A tryptophan, set beside a histidine in a loop, is the most distinctive residue of this site on the Activator of Hsp90 ATPase homolog 1-like protein from Bacteroidota. Nearby helices and strands add further aromatic rings and acidic side chains.

Target: MTKKNLSLSISVNASANEAIKKISQVSKWWAKKVKGKSVKLNDKFTVVFGETFVDFQITEFVPNKKVVWLVTDCNLHWINNKKEWNNTEVVFEISSVKGKTKIDFTHIGLTPAAECYEDCKIGWTEHITDSLVKFIEKGKGKPQ

Starting minibinder, 63 residues: MKYDISGMSEAEMRALFRRLIAEARAAGATDPREIRAYGRRHVRELKTFLPAFDLFIRVLEEQ

Predicted complex (target, then binder):
């Protein structure tokens, strides 16, 4: 059976350029505590949620179309497999659909087999479908 | 719909979380994943990446 990576799709009233710029402003929609830079290819950044941290490197960047964050290390403190996100990838793909911008989010390697899957699916859903959308469209996200 | 934690002190939240964990265990939950799911059904803010989730996990570790 094919394992399905977690994916979410949103549509926003903003240009592709504005959407990808807002995605890079991680501290405005996802984590209040962000260390490093999250703007261009090869940038490295860390998000921190209490005892949880996730280290990223941007490994692919296609202007107005795609950005990939590789997880280089992490501590998912509440599960046994604390390094479960290591070597997984967070992918944002941007496309235009009749006056709106579609953002396809995929967390490659985060499948139902993962110990954290249900926890992380809920967390990503909250931040992608509510916080990020609000940040892109209204300038006001809900970072934690 | 079950519990509103807005305005609760940390002490109040800890007491609630201890009760929820005990209720989950009494209902037969033994896997931490089941206990976390039980908490989420009763407190909207027990979502990953939210501060209340981290506190719930700490309380669960103490139990």
């Amino acid at each position: 059976m094919t394992k399905k990576n977690l994916s979410l799709s949103i549509s926003v009233n903003a240009s592709a350029n504005e959407a990808i710029k807002k995605i890079s402003q991680v501290s405005k929609w996802w984590a209040k505590k962000v260390k490093g830079k999250s703007v261009k290819l090869n940038d490295k950044f860390t998000v921190v949620f209490g005892e949880t941290f996730v280290d990223f490197q941007i490994t692919e960047f296609v202007p107005n179309k795609k950005v990939v964050w590789l997880v280089t290390d992490c501590n998912l403190h509440w599960i046994n497999n604390k390094k479960e996100w290591n070597n997984t990838e967070v992918v944002f793909e941007i496309s235009s659909v009749k006056g709106k911008t579609k953002i396809d989010f995929t967390h490659i390697g985060l499948t139902p087999a993962a110990e954290c899957y249900e926890d992380c699916k809920i967390g990503w859903t909250e931040h992608i479908t509510d916080s990020l959308v609000k940040f892109i469209e209204k300038g006001k996200g809900k970072p934690q | 719909m079950k519990y509103d934690i807005s305005g609760m002190s940390e002490a109040e939240m800890r007491a609630l979380f201890r009760r929820l964990i005990a209720e989950a265990r009494a209902a037969g939950a033994t896997d931490p994943r089941e206990i976390r799911a039980y908490g989420r059904r009763h407190v909207r803010e027990l979502k990953t990446f939210l501060p209340a989730f981290d506190l719930f996990i700490r309380v669960l570790e103490e139990q």

All structures and changes in binding here are predictions, not measurements. Each mutant is built on and compared with the working design, the best so far. Edits always refer to the binder.

## Mutant 1: position 53

What does F53→Y do in helix 3?

Result: Predicted affinity is lower. The edit adds a hydroxyl to the ring, but neither the start nor the mutant is placed reliably on the target, so contacts cannot explain the drop.

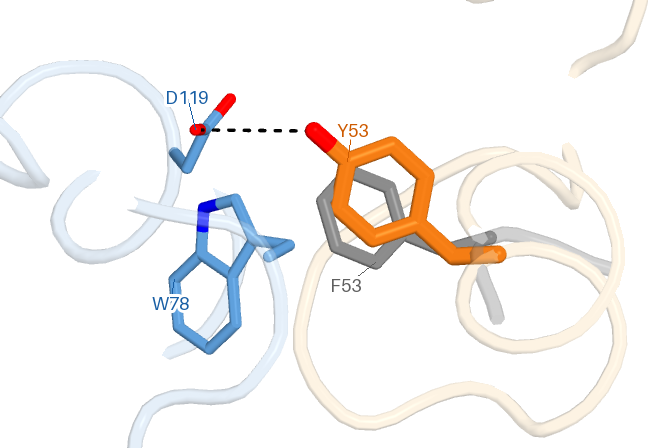
F53→Y near target W78 and D119, with the old side chain gray, the new one orange and target residues blue. Dashes in these pictures mark polar contacts in a single prediction; the text goes by what most predictions agree on, which may be fewer bonds.

## Mutant 2: position 50

How does the loop respond to L50→K?

Result: The calculation disfavors it. A positive charge replaces a hydrophobic side chain, but the binding geometry remains uncertain and the cause unknown.

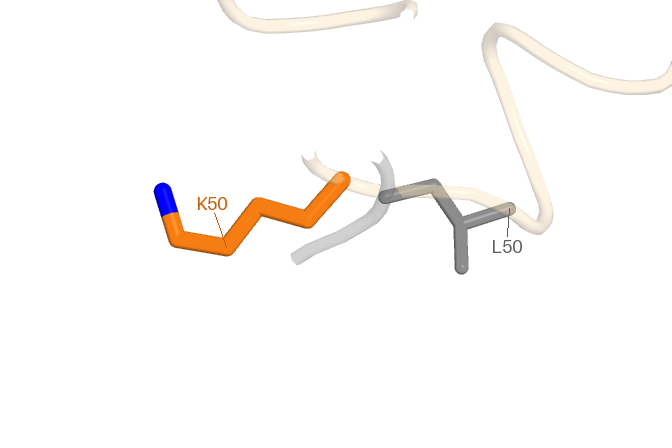
L50→K, with the old binder laid onto the new pose and no target residue near enough to draw.

## Mutant 3: position 47

What follows from K47→H in the same loop?

Result: This mutant is expected to be a stronger binder, and it becomes the working design. A well-defined complex now appears, with H47 resting against target I122, G123 and E126 and hydrogen bonding to E126. A compact polar ring may suit this helix surface better than a flexible lysine.

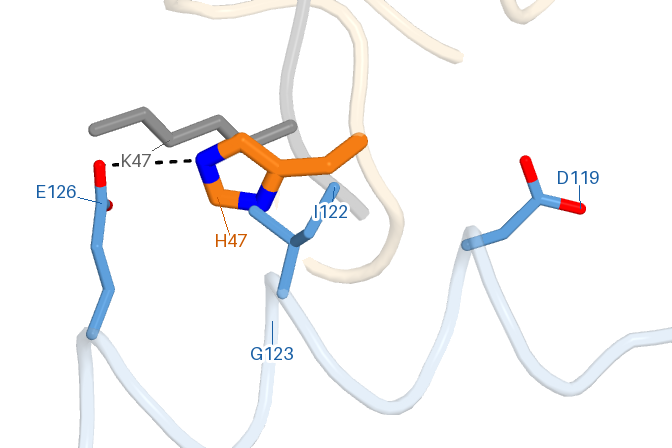
K47→H with target D119, I122, G123 and E126.

## Mutant 4: position 44

How does R44→H fare in the loop?

Result: The edit is predicted to be neutral and is not kept. Arginine and histidine both only graze target E126, which may explain the indifference. Binder T48 gains a hydrogen bond to the backbone of target D119, without evident benefit.

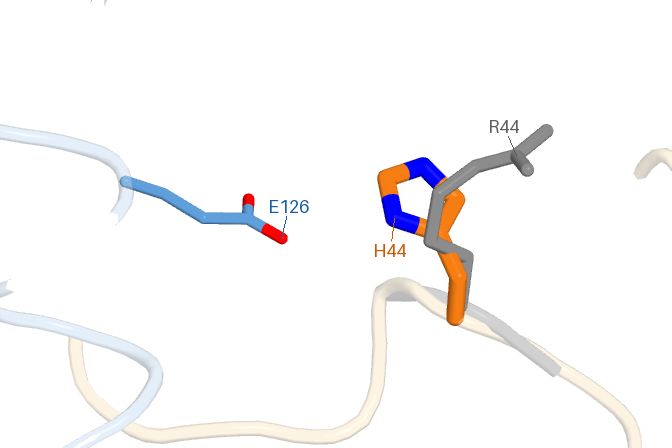
R44→H beside target E126.

## Mutant 5: positions 49 and 57

What happens with F49→I in the loop and I57→T in helix 3?

Result: Predicted affinity is far lower. In the working design, binder F49 nestles among the target's W30, F49, W85, G123, W124 and H127, while I57 lies against target H77 and W78. The mutant has no dependable placement. Both edits shrink a hydrophobic contact surface, so either could be responsible.

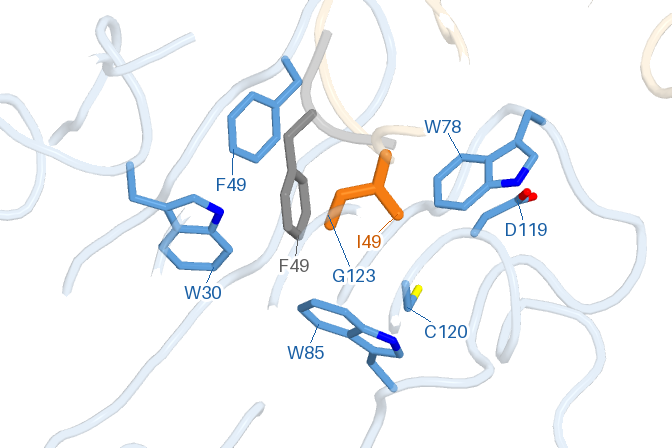
F49→I with target W30, F49, W78, W85, D119, C120 and G123.

## Mutant 6: positions 49 and 57

And with F49→W and I57→L?

Result: A weaker binder is expected. W49 reaches the same pocket residues as phenylalanine, while L57 keeps target W78 but loses H77. The hydrogen bond from binder H47 to target E126 also goes, as do the contacts of binder T48 with target C120 and binder F53 with target D119. The larger ring or the reshaped side chain at 57 may shift the fit.

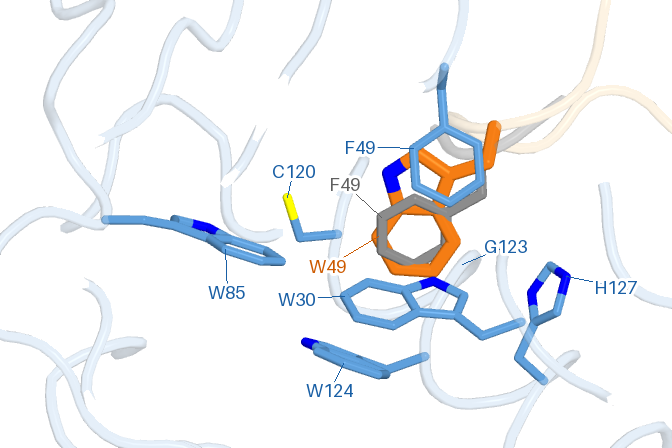
F49→W among target W30, F49, W85, C120, G123, W124 and H127.

## Mutant 7: position 36

What is the effect of R36→Y in helix 2?

Result: The calculation strongly disfavors it. Binder R36 lies against target W78 and D119 and forms a salt bridge with the aspartate. Tyrosine cannot supply that charge, which may be why the complex becomes ill-defined.

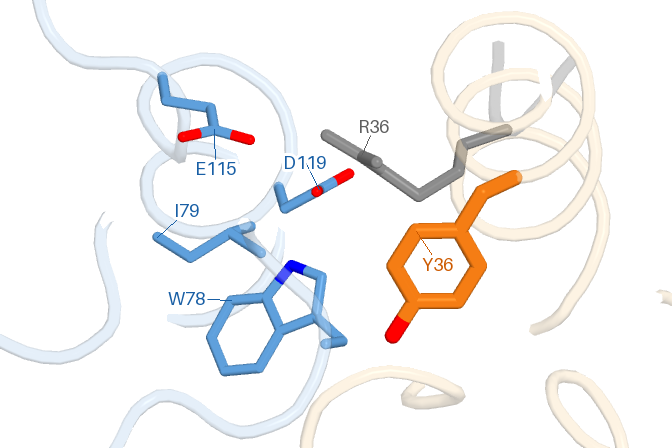
R36→Y with target W78, I79, E115 and D119.

## Mutant 8: position 48

What does T48→P do to the loop?

Result: Predicted affinity is about the same, and T48 stays. Proline retains the threonine's contacts with target W78 and D119 but not C120. Binder F49 also slips from target W124, and binder F53 from D119. Proline's rigidity might offset these losses.

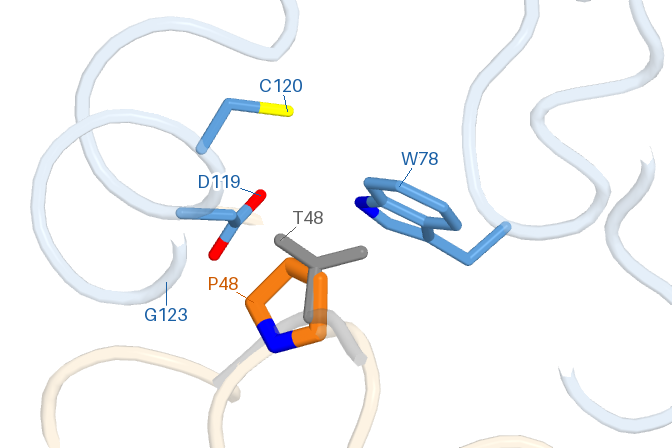
T48→P with target W78, D119, C120 and G123.

## Mutant 9: position 40

How does R40→W fare in helix 2?

Result: It is predicted to be deleterious. Both side chains touch target I122, but the arginine's salt bridge to target D119 gives way to a neutral hydrogen bond and packing. Binder H47 loses its bond to target E126, and binder T48 and F49 lose target C120 and W85, respectively. Charge seems to serve better here than bulk.

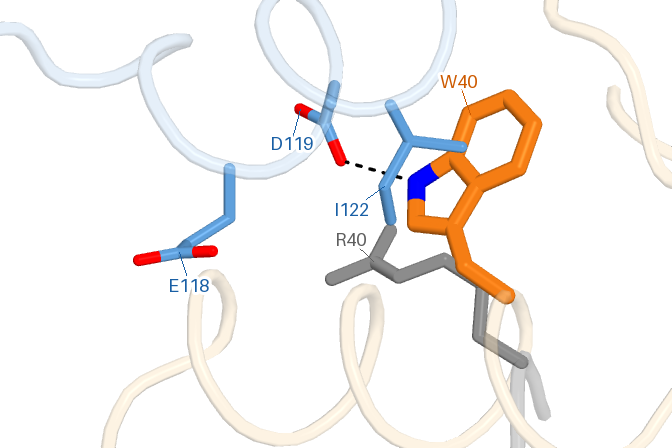
R40→W with target E118, D119 and I122.

## Mutant 10: position 36

What follows from R36→A?

Result: A much weaker binder is expected. Alanine offers neither the charge for target D119 nor the reach to lie against W78, and the binder's placement becomes uncertain. With tyrosine also disfavored, size alone seems insufficient here.

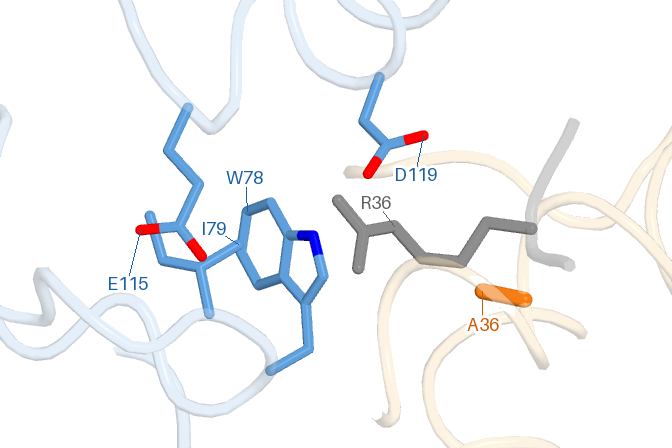
R36→A with target W78, I79, E115 and D119.

## Mutant 11: position 51

What happens with P51→N at the start of helix 3?

Result: Predicted affinity falls sharply. Binder P51 only brushes target Q144, yet the mutant has no reliable docking position. So slight a contact hardly explains this; proline may instead hold the neighbouring loop in shape.

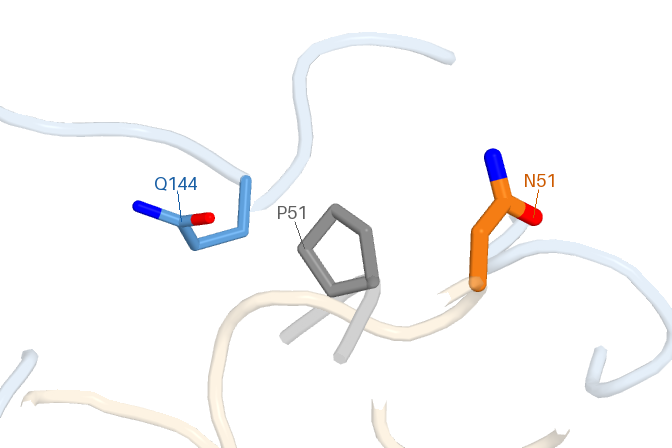
P51→N near target Q144.

## Mutant 12: position 50

How does L50→I compare?

Result: The edit is disfavored by the calculation. Both isomers touch target Q144. Binder T48 gains the backbone bond to target D119 but loses C120, while binder H47 loses target G123 and its bond to E126. Branching next to the backbone may disturb the loop.

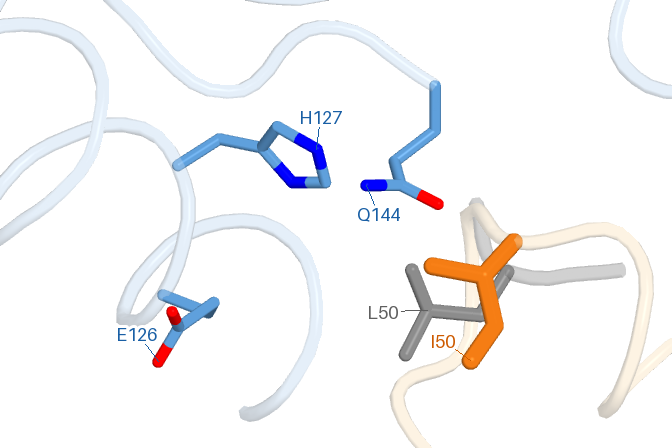
L50→I with target E126, H127 and Q144.

## Mutant 13: positions 35 and 50

What do I35→L in helix 2 and L50→S in the loop do together?

Result: Predicted affinity is far higher, and both edits enter the working design. Position 35 has no lasting target contact before or after, and serine touches target Q144 as leucine did.

The contact changes lie elsewhere. Binder E45 gains a salt bridge to target K142, binder T48 bonds to the backbone of target D119, and binder H47 trades target I122 and G123 for Q144. Binder R36 stops packing against target D119 but keeps the salt bridge. The loop may have settled more favorably, though neither edit can be credited alone.

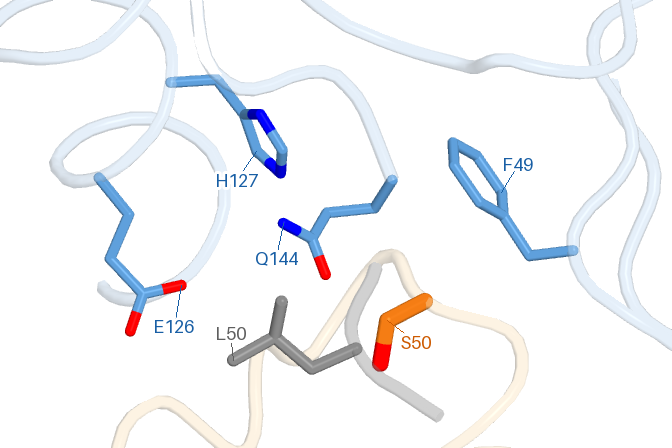
L50→S with target F49, E126, H127 and Q144.

## Mutant 14: positions 49 and 50

How does the loop take F49→Y with S50→D?

Result: The pair is predicted to be highly deleterious. Binder F49 sits in the aromatic pocket, now also touching target C120, and S50 meets target Q144; the mutant cannot be placed with confidence. Burying a hydroxyl could be costly, as could adding an acid near target E126, but the effects are not separated.

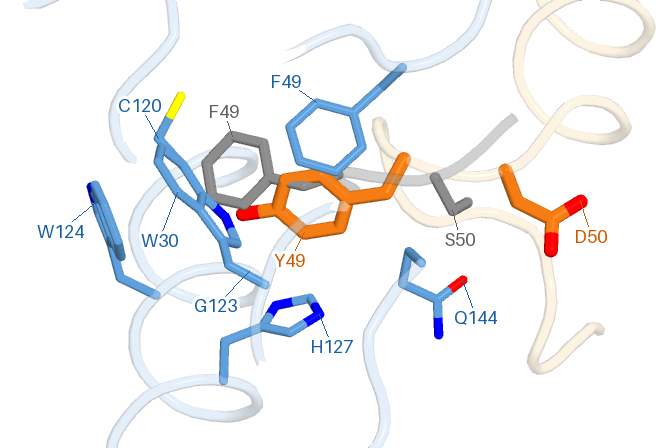
F49→Y and S50→D with target W30, F49, C120, G123, W124, H127 and Q144.

## Mutant 15: position 39

What is the effect of G39→A in helix 2?

Result: The calculation favors it, and A39 joins the working design. Neither residue makes steady contact with the target. Alanine suits helices better than glycine, so it may steady the helix carrying binder R36 and R40.

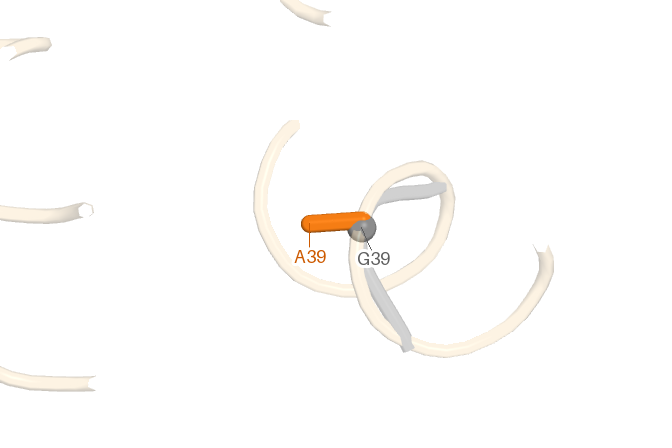
G39→A, with no target residue close enough to draw.

## Mutant 16: position 61

What does the charge reversal E61→K do in helix 3?

Result: Predicted affinity is essentially unchanged, so E61 remains. Lysine preserves a hydrogen bond to target H77 and adds one to its backbone, while binder D54 gains bonds to target T52. Repulsion from the nearby target K82 may cancel these gains.

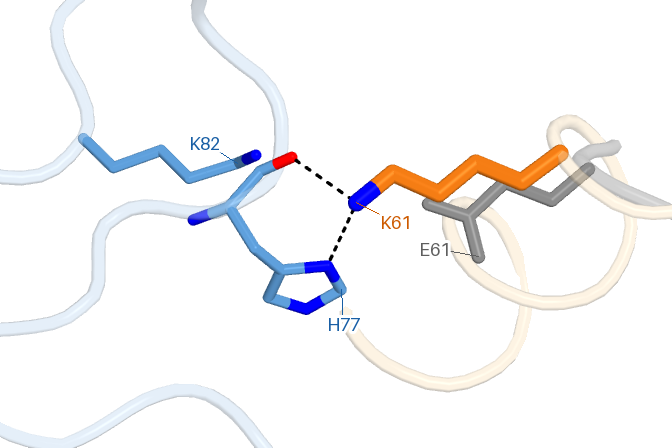
E61→K with target H77 and K82.

## Mutant 17: position 36

How does R36→Y fare in the present working design?

Result: Again a far weaker binder is expected. This time the complex stays defined: tyrosine lies against target W78 and bonds to its backbone, but the salt bridge from position 36 to target D119 is gone. Binder R40 also loses target I122.

Binder R33 pairs with D119 instead, and binder D54 and E61 add contacts with target T52 and H77, respectively. These do not compensate, suggesting that the charge's position matters.

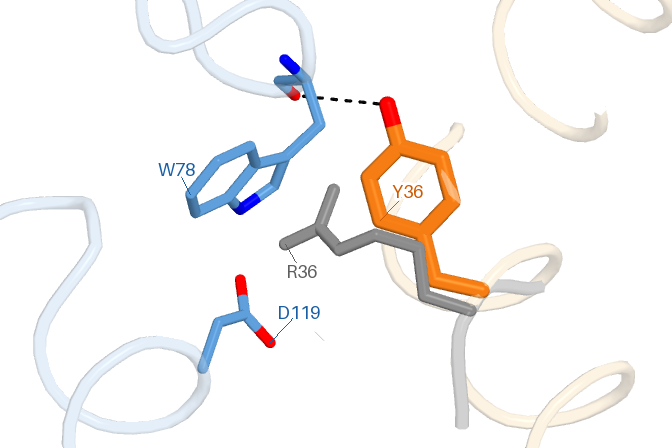
R36→Y with target W78 and D119.

## What this target wants

The best design carries I35→L, G39→A, K47→H and L50→S. It has a confidently modelled interface and far higher predicted affinity than the start.

Final sequence: MKYDISGMSEAEMRALFRRLIAEARAAGATDPRELRAYARRHVRELHTFSPAFDLFIRVLEEQ

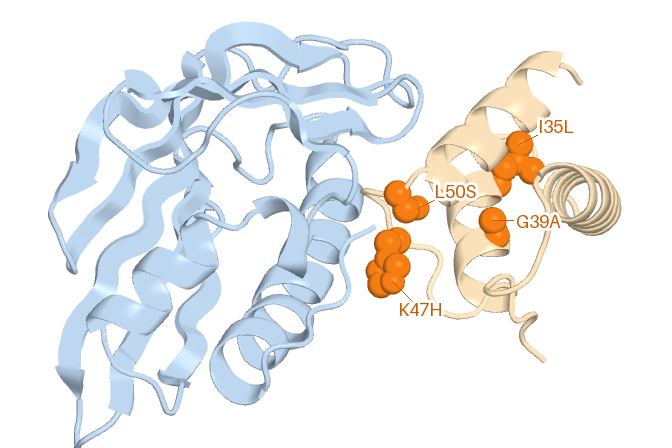
The final complex, with the target pale blue, the binder pale orange and side chains that differ from the start as orange spheres.

The predictions favor arginines at binder positions 36 and 40, both paired with target D119, and histidine at 47, bonded to target E126. They favor phenylalanine at 49 in the aromatic pocket, although its replacements were tested only alongside other edits. Proline at 51 and alanine at 39 probably support the binder's shape, and serine at 50 is favored together with leucine at 35.

In the model, binder T48, F53 and I57 cover target W78, and binder D54, I57, R58 and E61 surround target H77. Binder E45 pairs with target K142. Positions 44, 48 and 61 each tolerate the one substitution tried.

The calculations argue against removing either arginine's charge, replacing the phenylalanine at 49 or the proline at 51, and placing lysine or isoleucine at 50 or tyrosine at 53.